# Fitting an antibody to a tryptophan and its surrounding loops

A tryptophan stands out at this site as the only residue on a strand, with loops supplying everything around it. The target is a YbhB/YbcL family Raf kinase inhibitor-like protein, and the binder is an antibody Fv. Every structure and binding outcome here is computed, not measured.

Target: MKLKSEDFVDNGSIPSEFTCDGRDVSPQLSWEDVPEKTKSFALAVTDPDCPIGTWIHWLVYDISKDMREIERESLPEGTKEVDNDFGKKSYGGPCPPSGTHRYFFTLYALDTEHLEGVNKRNFIEKVEKHTIEKAEIKGLYRRQ

Starting design: VH: QITLKESGPTLVKPTQTLTLTCTVSGFSITEYIIHWIRQPPGKALEWLGVINDKGSTLYNAAFMSRLTITKDNSKNQVVLTMNNMDPVDTATYYCARTTQTEFYFQYWGQGTLVTVSS VL: DIQMTQSPSSLSASVGDRVTITCKASQDIGENLAWYQQKPGKAPKLLIYDADERFTGVPDRFSGSGYGTDFTFTISSLQPEDIATYFCQQYSSFTPTFGQGTKLEIK

The predicted pose of the binder on its target:
């Protein structure tokens, strides 16, 4: 499985439009080479470089098995979100307090159609329990 | 038993440097994140800064020019250094622990009152 | 920095009363709000996190609610041991900030 974006390349800079220094909207994502047994997808966007701990920017689940793209500033119908570390059920863009941080966009192909009882604290554990395969791209950002 | 304890001088003269040590037990500072927080008498708590399990720091912008947080993993100790103390810096100083995923403070030291006076 | 404003600054109530304290954030913090109890000469004690979740061992009479900028802390039936200062704290940004506190006294 391969994950890519129209808005940034793996190990490349994230445009400020998708960050707290701009419109703070989610970038486009698309994927291919999906495992045949996939029943849904989940997505996590995280920053492990924050001194106060790994900062969760976006948690998305119940993405339809037929989806191959998430458009900018949008989610597929039937998709669910969990609170991020800004306290909101939405995308929160890169906003590093200092330096250049790595922002990991991780897509998980799951063996179940729906996840039950999902919250911020158990999201990764529940997703990984059902993961067939994952794909990841990394964006870089530094405050202007 | 999880404990944190602040130690250091209780009286500092204006312009002097304050050094406080947080000694922890029941956990390792290689696994948990340690913060410094102060409370001036009768006033709100003020977050000063943090040092994470890997030694990276973040400071409150209001204090960052005067503030250094360091740690000694072998002694399970975190040290606050604050330069150029002023009477307005009189406060009870706390160290507190969080995990990488918890951004509210569950475990606090008892606090130590530091008075800055001529 | 995100400013946290509490109301009221002090409050006097009788045992058994329902007590309500509010906290307002200067910008949207989602649900990232905690409530603490602090007794004189003691460190703060966590009561509520994520706006409405009781921390382990906290009695059921303590509760919180809210989202965005307006938050409420409630003691459903005031007990003598609840005399303390109560304050909120946001964690929606990298610099945590605290409310100025509400001093609660028994009549």
């Amino acid at each position: 499985m391969k994950l890519k974006s129209e808005d940034f390349v793996d190990n490349g800079s994230i445009p400020s439009e998708f960050t707290c220094d701009g419109r703070d909207v989610s970038p486009q994502l698309s994927w291919e080479d999906v495992p045949e047994k996939t029943k849904s997808f989940a997505l996590a966007v995280t920053d492990p470089d924050c001194p106060i701990g790994t900062w969760i920017h976006w948690l998305v689940y119940d993405i339809s098995k037929d989806m191959r793209e998430i458009e900018r500033e949008s989610l597929p119908e039937g998709t669910k979100e969990v609170d991020n570390d800004f306290g909101k059920k939405s995308y929160g863009g890169p906003c590093p307090p200092s330096g250049t941080h790595r922002y990991f966009f991780t897509l998980y192909a799951l063996d179940t159609e729906h996840l039950e009882g999902v919250n911020k604290r158990n999201f990764i554990e529940k997703v990984e329990k059902h993961t067939i395969e994952k794909a990841e791209i990394k964006g870089l950002y530094r405050r202007q | 038993q999880i404990t944190l304890k602040e130690s250091g001088p209780t009286l500092v003269k204006p312009t002097q440097t304050l050094t406080l040590t947080c000694t922890v037990s029941g956990f390792s500072i290689t696994e948990y994140i340690i913060h410094w927080i102060r409370q001036p008498p009768g006033k709100a708590l003020e977050w000063l800064g943090v040092i994470n399990d890997k030694g990276s720091t973040l400071y409150n912008a209001a204090f960052m020019s005067r503030l250094t947080i360091t740690k000694d993993n072998s002694k399970n100790q975190v040290v606050l250094t604050m330069n150029n103390m002023d009477p307005v810096d009189t406060a009870t100083y706390y160290c507190a622990r969080t995990t990488q995923t918890e951004f509210y403070f569950q475990y606090w030291g008892q606090g130590t009152l530091v008075t800055v006076s001529s | 920095d995100i400013q946290m404003t509490q109301s009221p600054s002090s409050l006097s109530a009788s045992v058994g009363d329902r007590v309500t304290i509010t906290c307002k954030a200067s910008q949207d913090i989602g649900e990232n709000l905690a409530w603490y109890q602090q007794k004189p000469g003691k460190a703060p004690k966590l009561l509520i996190y994520d706006a409405d979740e009781r921390f382990t061992g906290v009695p059921d009479r303590f509760s919180g609610s809210g989202y965005g900028t307006d938050f409420t802390f409630t003691i459903s039936s005031l007990q003598p041991e609840d005399i303390a200062t109560y304050f909120c704290q946001q964690y929606s940004s990298f610099t945590p900030t605290f409310g100025q506190g509400t001093k609660l006294e028994i009549k």

H: and L: mark the binder's heavy and light chains, while target residues, such as that tryptophan, W55, have no prefix. Numbering is sequential along each chain.

## L:G30->A and L:F94->Q

Q: L:G30 grazes F86, G87 and K88, while L:F94, in CDR-L3, rests against C50, I52, W55 and P97. What effect do these swaps have?

A: A very unfavourable one, with no reliable complex predicted. Polar glutamine probably replaces a ring poorly on this hydrophobic patch, though neither swap is tested alone.

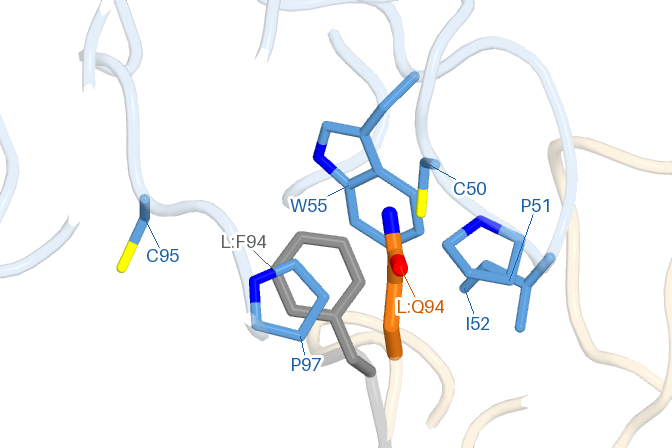
L:F94->Q on the earlier pose near C50, I52, W55 and P97, with the old side chain gray, the new orange and the target blue. Each close-up shows one of several predicted models, with close polar atoms joined by dashes; the text goes by what most predictions agree on, which may be fewer bonds.

## L:G30->M and L:F94->S

Q: The same glycine beside G87 becomes methionine, and the ring against W55 becomes serine. How does this candidate fare against the start?

A: Far worse in prediction, with no dependable placement. Serine would probably leave much of the hydrophobic patch uncovered.

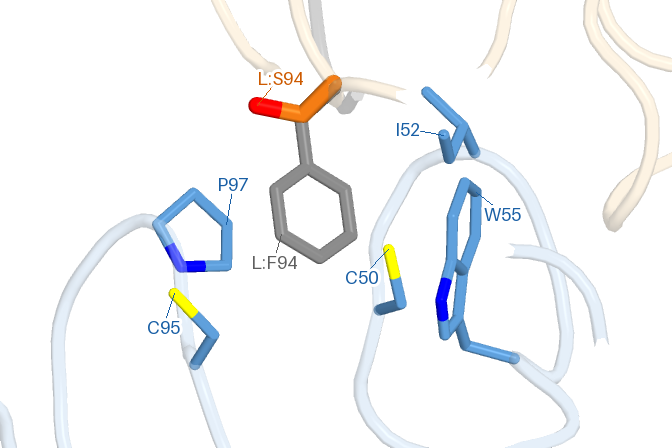
L:F94->S on the earlier pose, near I52, W55 and P97.

## L:N32->L, L:S92->V and L:F94->H

Q: L:N32 touches G87 and hydrogen-bonds to the D85 backbone, L:S92 bonds to the F86 backbone, and L:F94 covers the W55 patch. Do these swaps help or harm?

A: They harm predicted binding greatly, leaving the pose uncertain. Leucine and valine side chains cannot make those bonds, which may compound the change of ring.

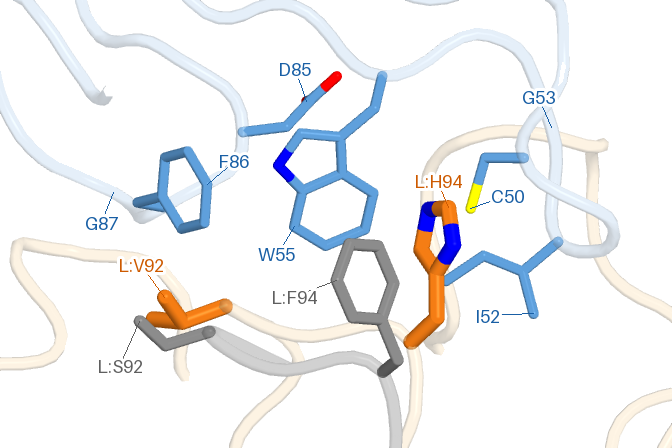
L:F94->H and L:S92->V on the earlier pose, near W55 and F86.

## L:N32->L and L:F94->H

Q: With L:S92 retained, only the partners of the D85 backbone and the W55 patch change. Is binding gained or reduced?

A: Sharply reduced in the model, again without a trustworthy complex. This pair suffices for the damage, plausibly by removing a hydrogen bond and making a hydrophobic contact more polar.

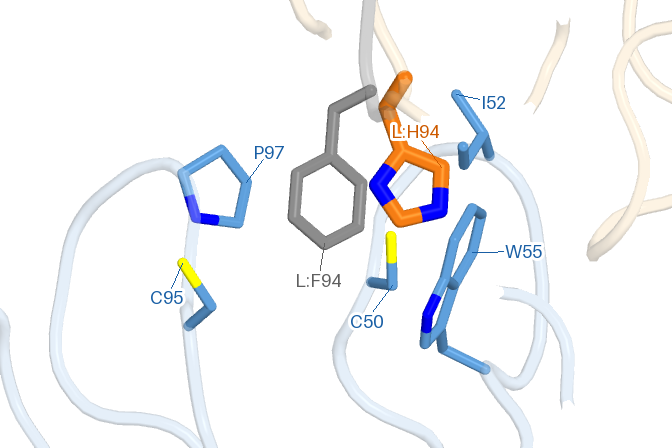
L:F94->H on the earlier pose, near C50, W55 and P97.

## H:Q100->L and L:S92->F

Q: H:Q100, in CDR-H3, lies against G53, and L:S92 bonds to the F86 backbone. Do these swaps loosen the hold?

A: Yes, the predicted hold is much weaker, and no clear arrangement emerges. Both put nonpolar groups beside backbone that may prefer polar partners.

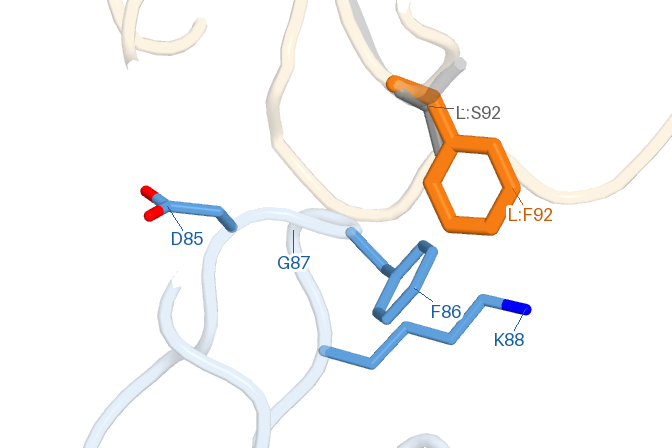
L:S92->F on the earlier pose, near F86 and G87.

## H:N52->L and L:S93->F

Q: H:N52, in CDR-H2, touches P51 and hydrogen-bonds to its backbone, while L:S93 skims W55. Is the target bound more firmly after these swaps?

A: No, far less firmly by prediction, with the placement unresolved. A lost hydrogen bond or crowding near W55 could be responsible.

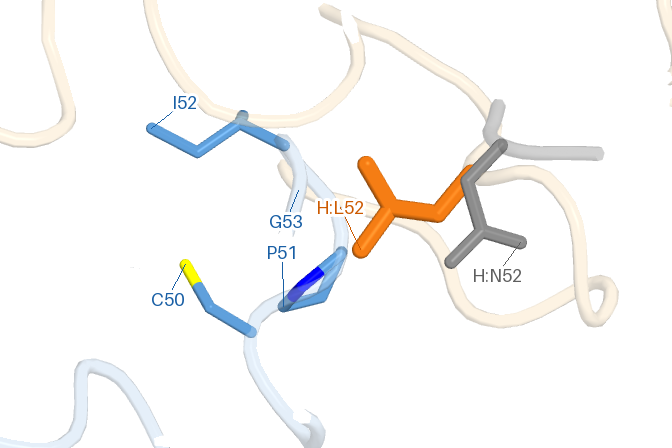
H:N52->L on the earlier pose, near P51 and I52.

## H:T57->R, L:G30->S and L:S92->I

Q: H:T57 just reaches P51, L:G30 brushes the G87 loop, and L:S92 bonds to the F86 backbone. How would you characterise these swaps?

A: As strongly unfavourable, yielding no convincing modelled complex. Exchanging the small hydroxyl-bearing L:S92 for a branched hydrocarbon is one suspect among three.

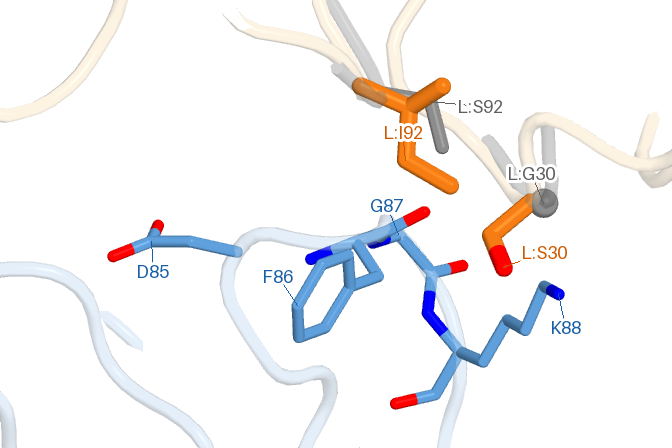
L:S92->I and L:G30->S on the earlier pose, near F86, G87 and K88.

## H:F103->N, L:G30->N and L:Y49->L

Q: H:F103 presses against I52, W55 and D85. L:G30 grazes the G87 loop, and framework L:Y49 grazes R121. How does this candidate fare?

A: Far worse, with no reliable pose computed. Removing the ring beside W55 may cost packing, although the other swaps could contribute.

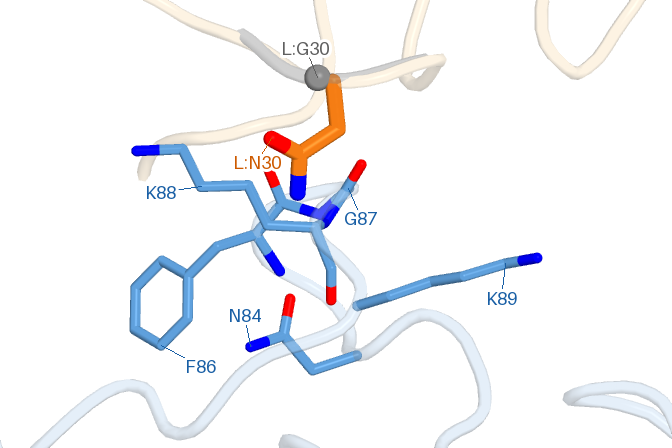
L:G30->N on the earlier pose, near F86, G87 and K88.

## H:N52->I and H:L58->I

Q: H:N52 bonds to the P51 backbone, and H:L58 spans P51 and P97. Do isoleucines here help or harm?

A: They do severe predicted harm, and the complex is uncertain. Isoleucine lacks the bonding amide, and its branching near the backbone may fit the prolines poorly.

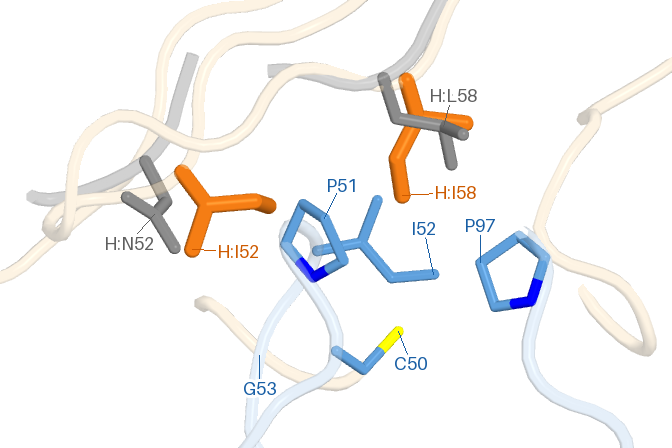
H:N52->I and H:L58->I on the earlier pose, near P51 and P97.

## H:Y104->W and L:G30->A

Q: H:Y104, in CDR-H3, scarcely reaches R121, and L:G30 only brushes F86, G87 and K88. Is binding gained or reduced?

A: Gained, by a large predicted margin, making this the best design so far. H:W104 lies against R121, and L:A30 meets D83 and G87. A broad indole suits arginine's flat, charged group, a plausible contribution that this pair does not isolate.

Elsewhere, H:V50 meets P51, H:Q100 bonds backbone to backbone with T54, and the H:T101 backbone bonds to R121. H:I33 and H:F103 lose their packing with I52, and H:N52 loses its bond to P51.

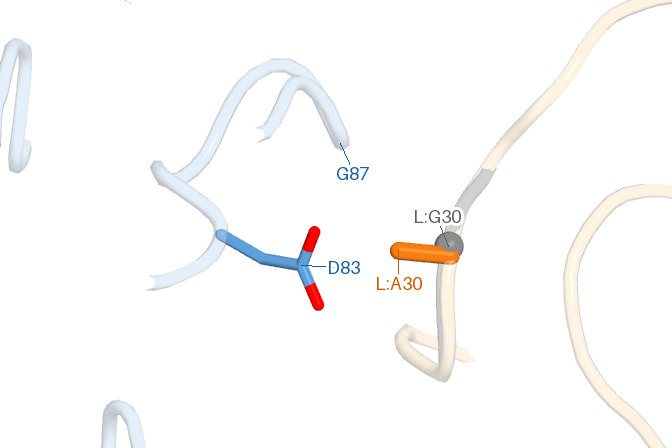
L:G30->A near D83 and G87, with the old binder laid onto the new pose.

## H:Q100->D, H:F103->H and L:A30->G

Q: H:Q100 now hydrogen-bonds with T54, H:F103 touches W55 and D85, and L:A30 touches D83 and G87. Do these swaps weaken the hold?

A: No, the predicted hold becomes firmer, and this becomes the best design so far. H:D100 keeps the T54 bonds and adds packing there, while H:H103 lies against G53 and W55. L:G30 merely grazes G87, L:N32 gains a bond to the D85 backbone, and L:S92 loses one to the G87 backbone.

Shorter aspartate may seat CDR-H3 more snugly. Whichever swap matters most, the alanine is dispensable in this combination, and H:W104 carries forward.

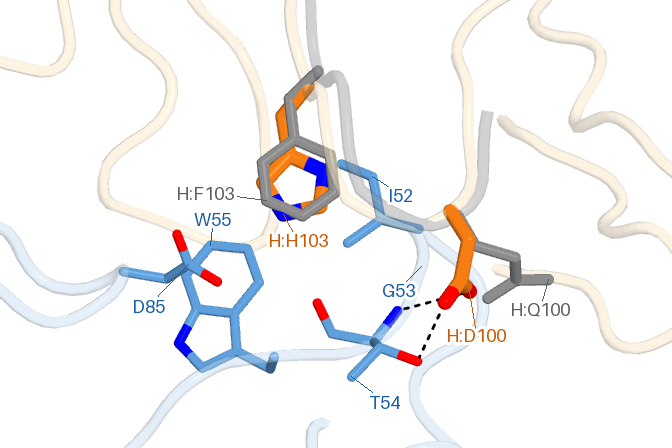
H:F103->H and H:Q100->D near G53, T54 and W55.

## H:V50->I, H:L58->T and L:Y91->D

Q: H:V50 touches P51, H:L58 spans P51 and P97, and L:Y91 skims W55, D85 and R121. Does this candidate bind more firmly than the best design so far?

A: No, less firmly in prediction. H:I50 and H:T58 still meet P51, and H:I33 gains packing with I52, but H:T58 misses P97 and L:D91 skims only W55 and D85. Reduced proline coverage or repulsion from D85 may explain it.

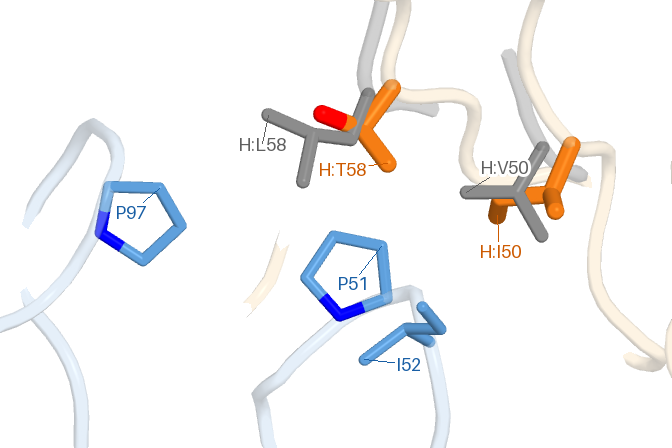
H:L58->T and H:V50->I near P51, I52 and P97.

## H:V50->M, H:N52->F and H:L58->H

Q: All three old residues sit against P51, and H:L58 also reaches P97. What is the effect of replacing them together?

A: Very unfavourable, with no credible complex predicted. Bulkier side chains probably overfill the space around P51.

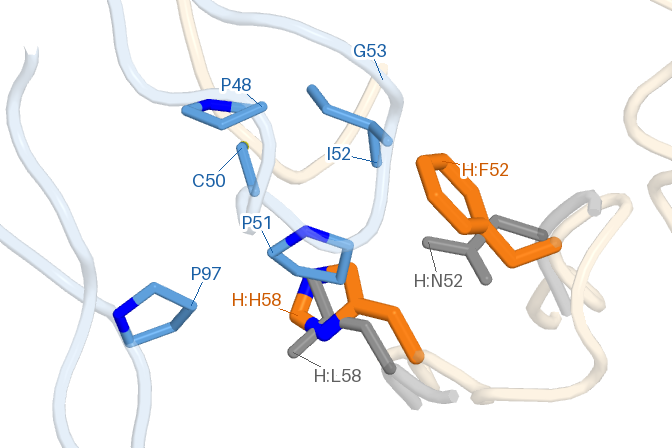
H:N52->F and H:L58->H near P51 and P97.

## H:I33->V, L:I29->P and L:S92->F

Q: H:I33 brushes P51, I52 and G53, and L:I29 brushes F86 and G87. L:S92 touches F86 and bonds to its backbone. How does this candidate fare?

A: Far worse in the model. H:V33 meets I52 and H:N52 gains a bond to the C50 backbone, but H:S56 loses its packing with P51. L:P29 still brushes its loop, L:F92 touches F86 without the hydrogen bond, and framework L:Y67 loses its bond and packing with D83. The missing polar contacts probably outweigh the additions.

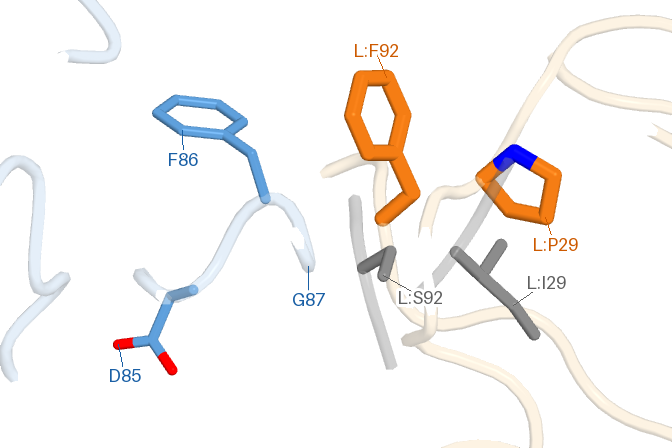
L:S92->F and L:I29->P near D85, F86 and G87.

## H:N52->M and H:L58->M

Q: H:N52 rests on P51, and H:L58 on P51 and P97. Do methionines help or harm?

A: They harm predicted binding. Both keep those contacts and H:M58 adds I52, while H:S56 loses its packing with P51. The contacts do not clearly explain the result.

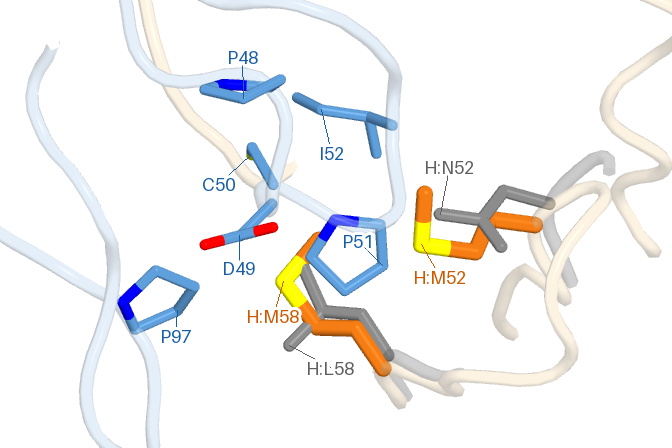
H:L58->M and H:N52->M near P51, I52 and P97.

## H:N52->W, L:D50->Y and L:S92->Y

Q: H:N52 touches P51, L:D50 in CDR-L2 forms a salt bridge with R121, and L:S92 bonds to the F86 backbone. Is binding gained or reduced with aromatics here?

A: Greatly reduced by prediction, with no secure placement. Crowding and loss of the charge pair are both plausible causes.

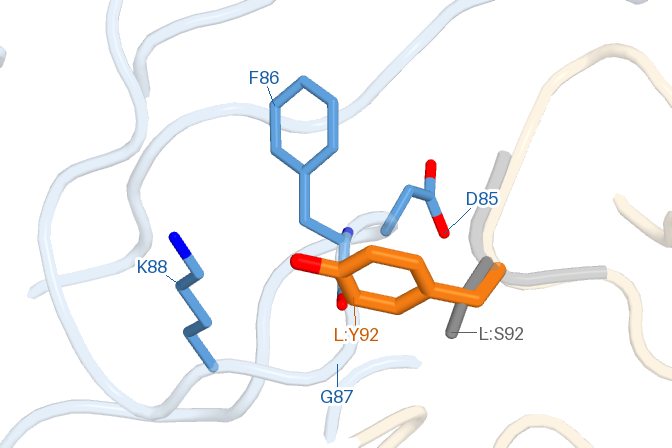
L:S92->Y on the earlier pose, near F86 and G87.

## H:T101->D and L:Y91->F

Q: H:T101 bonds through its backbone to R121, and L:Y91 skims W55, D85 and R121. Do these swaps reduce the hold?

A: Yes, the computed hold is much reduced. H:D101 gains packing and a salt bridge with R121, and L:F91 meets I52 and W55. H:W47 also meets I52, H:E102 bonds to the T54 backbone, and H:H103 bonds to D85. Yet H:D100 loses all its hydrogen bonds with T54, which suggests that this attachment matters more than the additions.

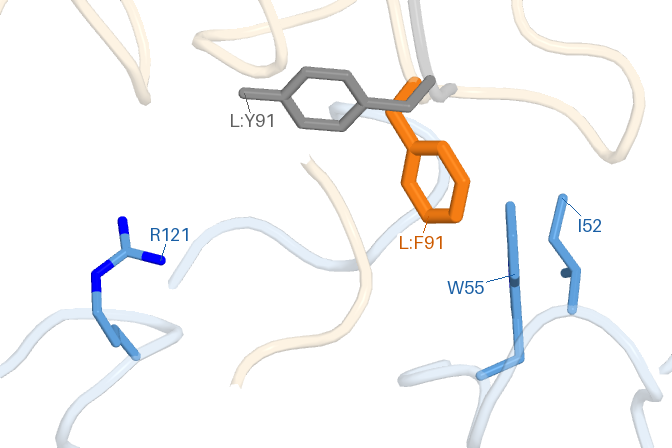
L:Y91->F near I52, W55 and R121.

## What this target wants

The best design overall carries H:Q100->D, H:F103->H and H:Y104->W, and is predicted to bind far better than the start.

Final design: VH: QITLKESGPTLVKPTQTLTLTCTVSGFSITEYIIHWIRQPPGKALEWLGVINDKGSTLYNAAFMSRLTITKDNSKNQVVLTMNNMDPVDTATYYCARTTDTEHWFQYWGQGTLVTVSS VL: DIQMTQSPSSLSASVGDRVTITCKASQDIGENLAWYQQKPGKAPKLLIYDADERFTGVPDRFSGSGYGTDFTFTISSLQPEDIATYFCQQYSSFTPTFGQGTKLEIK

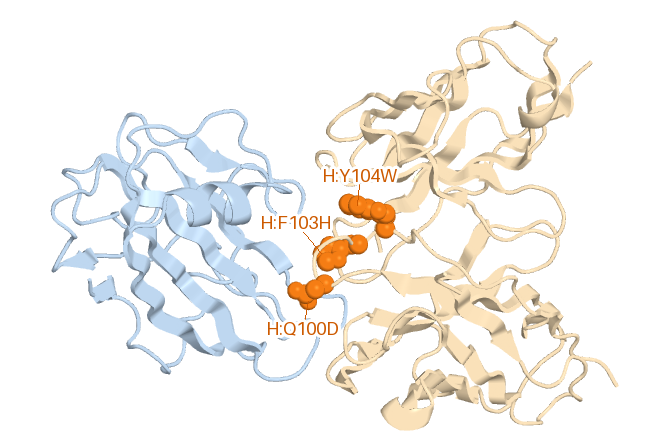
The whole final complex, with the target pale blue, the binder pale orange and side chains that differ from the start as orange spheres.

The predictions favour a CDR-H3 that hydrogen-bonds to T54 through H:D100, sets the ring of H:H103 against W55, and offers the broad face of H:W104 to R121, whose charge is paired by L:D50. They favour hydrophobic, aromatic L:F94 over C50, W55, F86 and P97, with small polar L:N32 and L:S92 bonding to the D85 and F86 backbone. Around P51, they prefer the modest sizes of H:V50, H:N52, H:S56 and H:L58.

They disfavour candidates with polar replacements for L:F94, larger hydrophobic groups at L:S92, extra bulk around P51, or new contacts that come at the expense of the H:D100 bonds to T54. Because the swaps come in groups, each of these preferences remains an inference.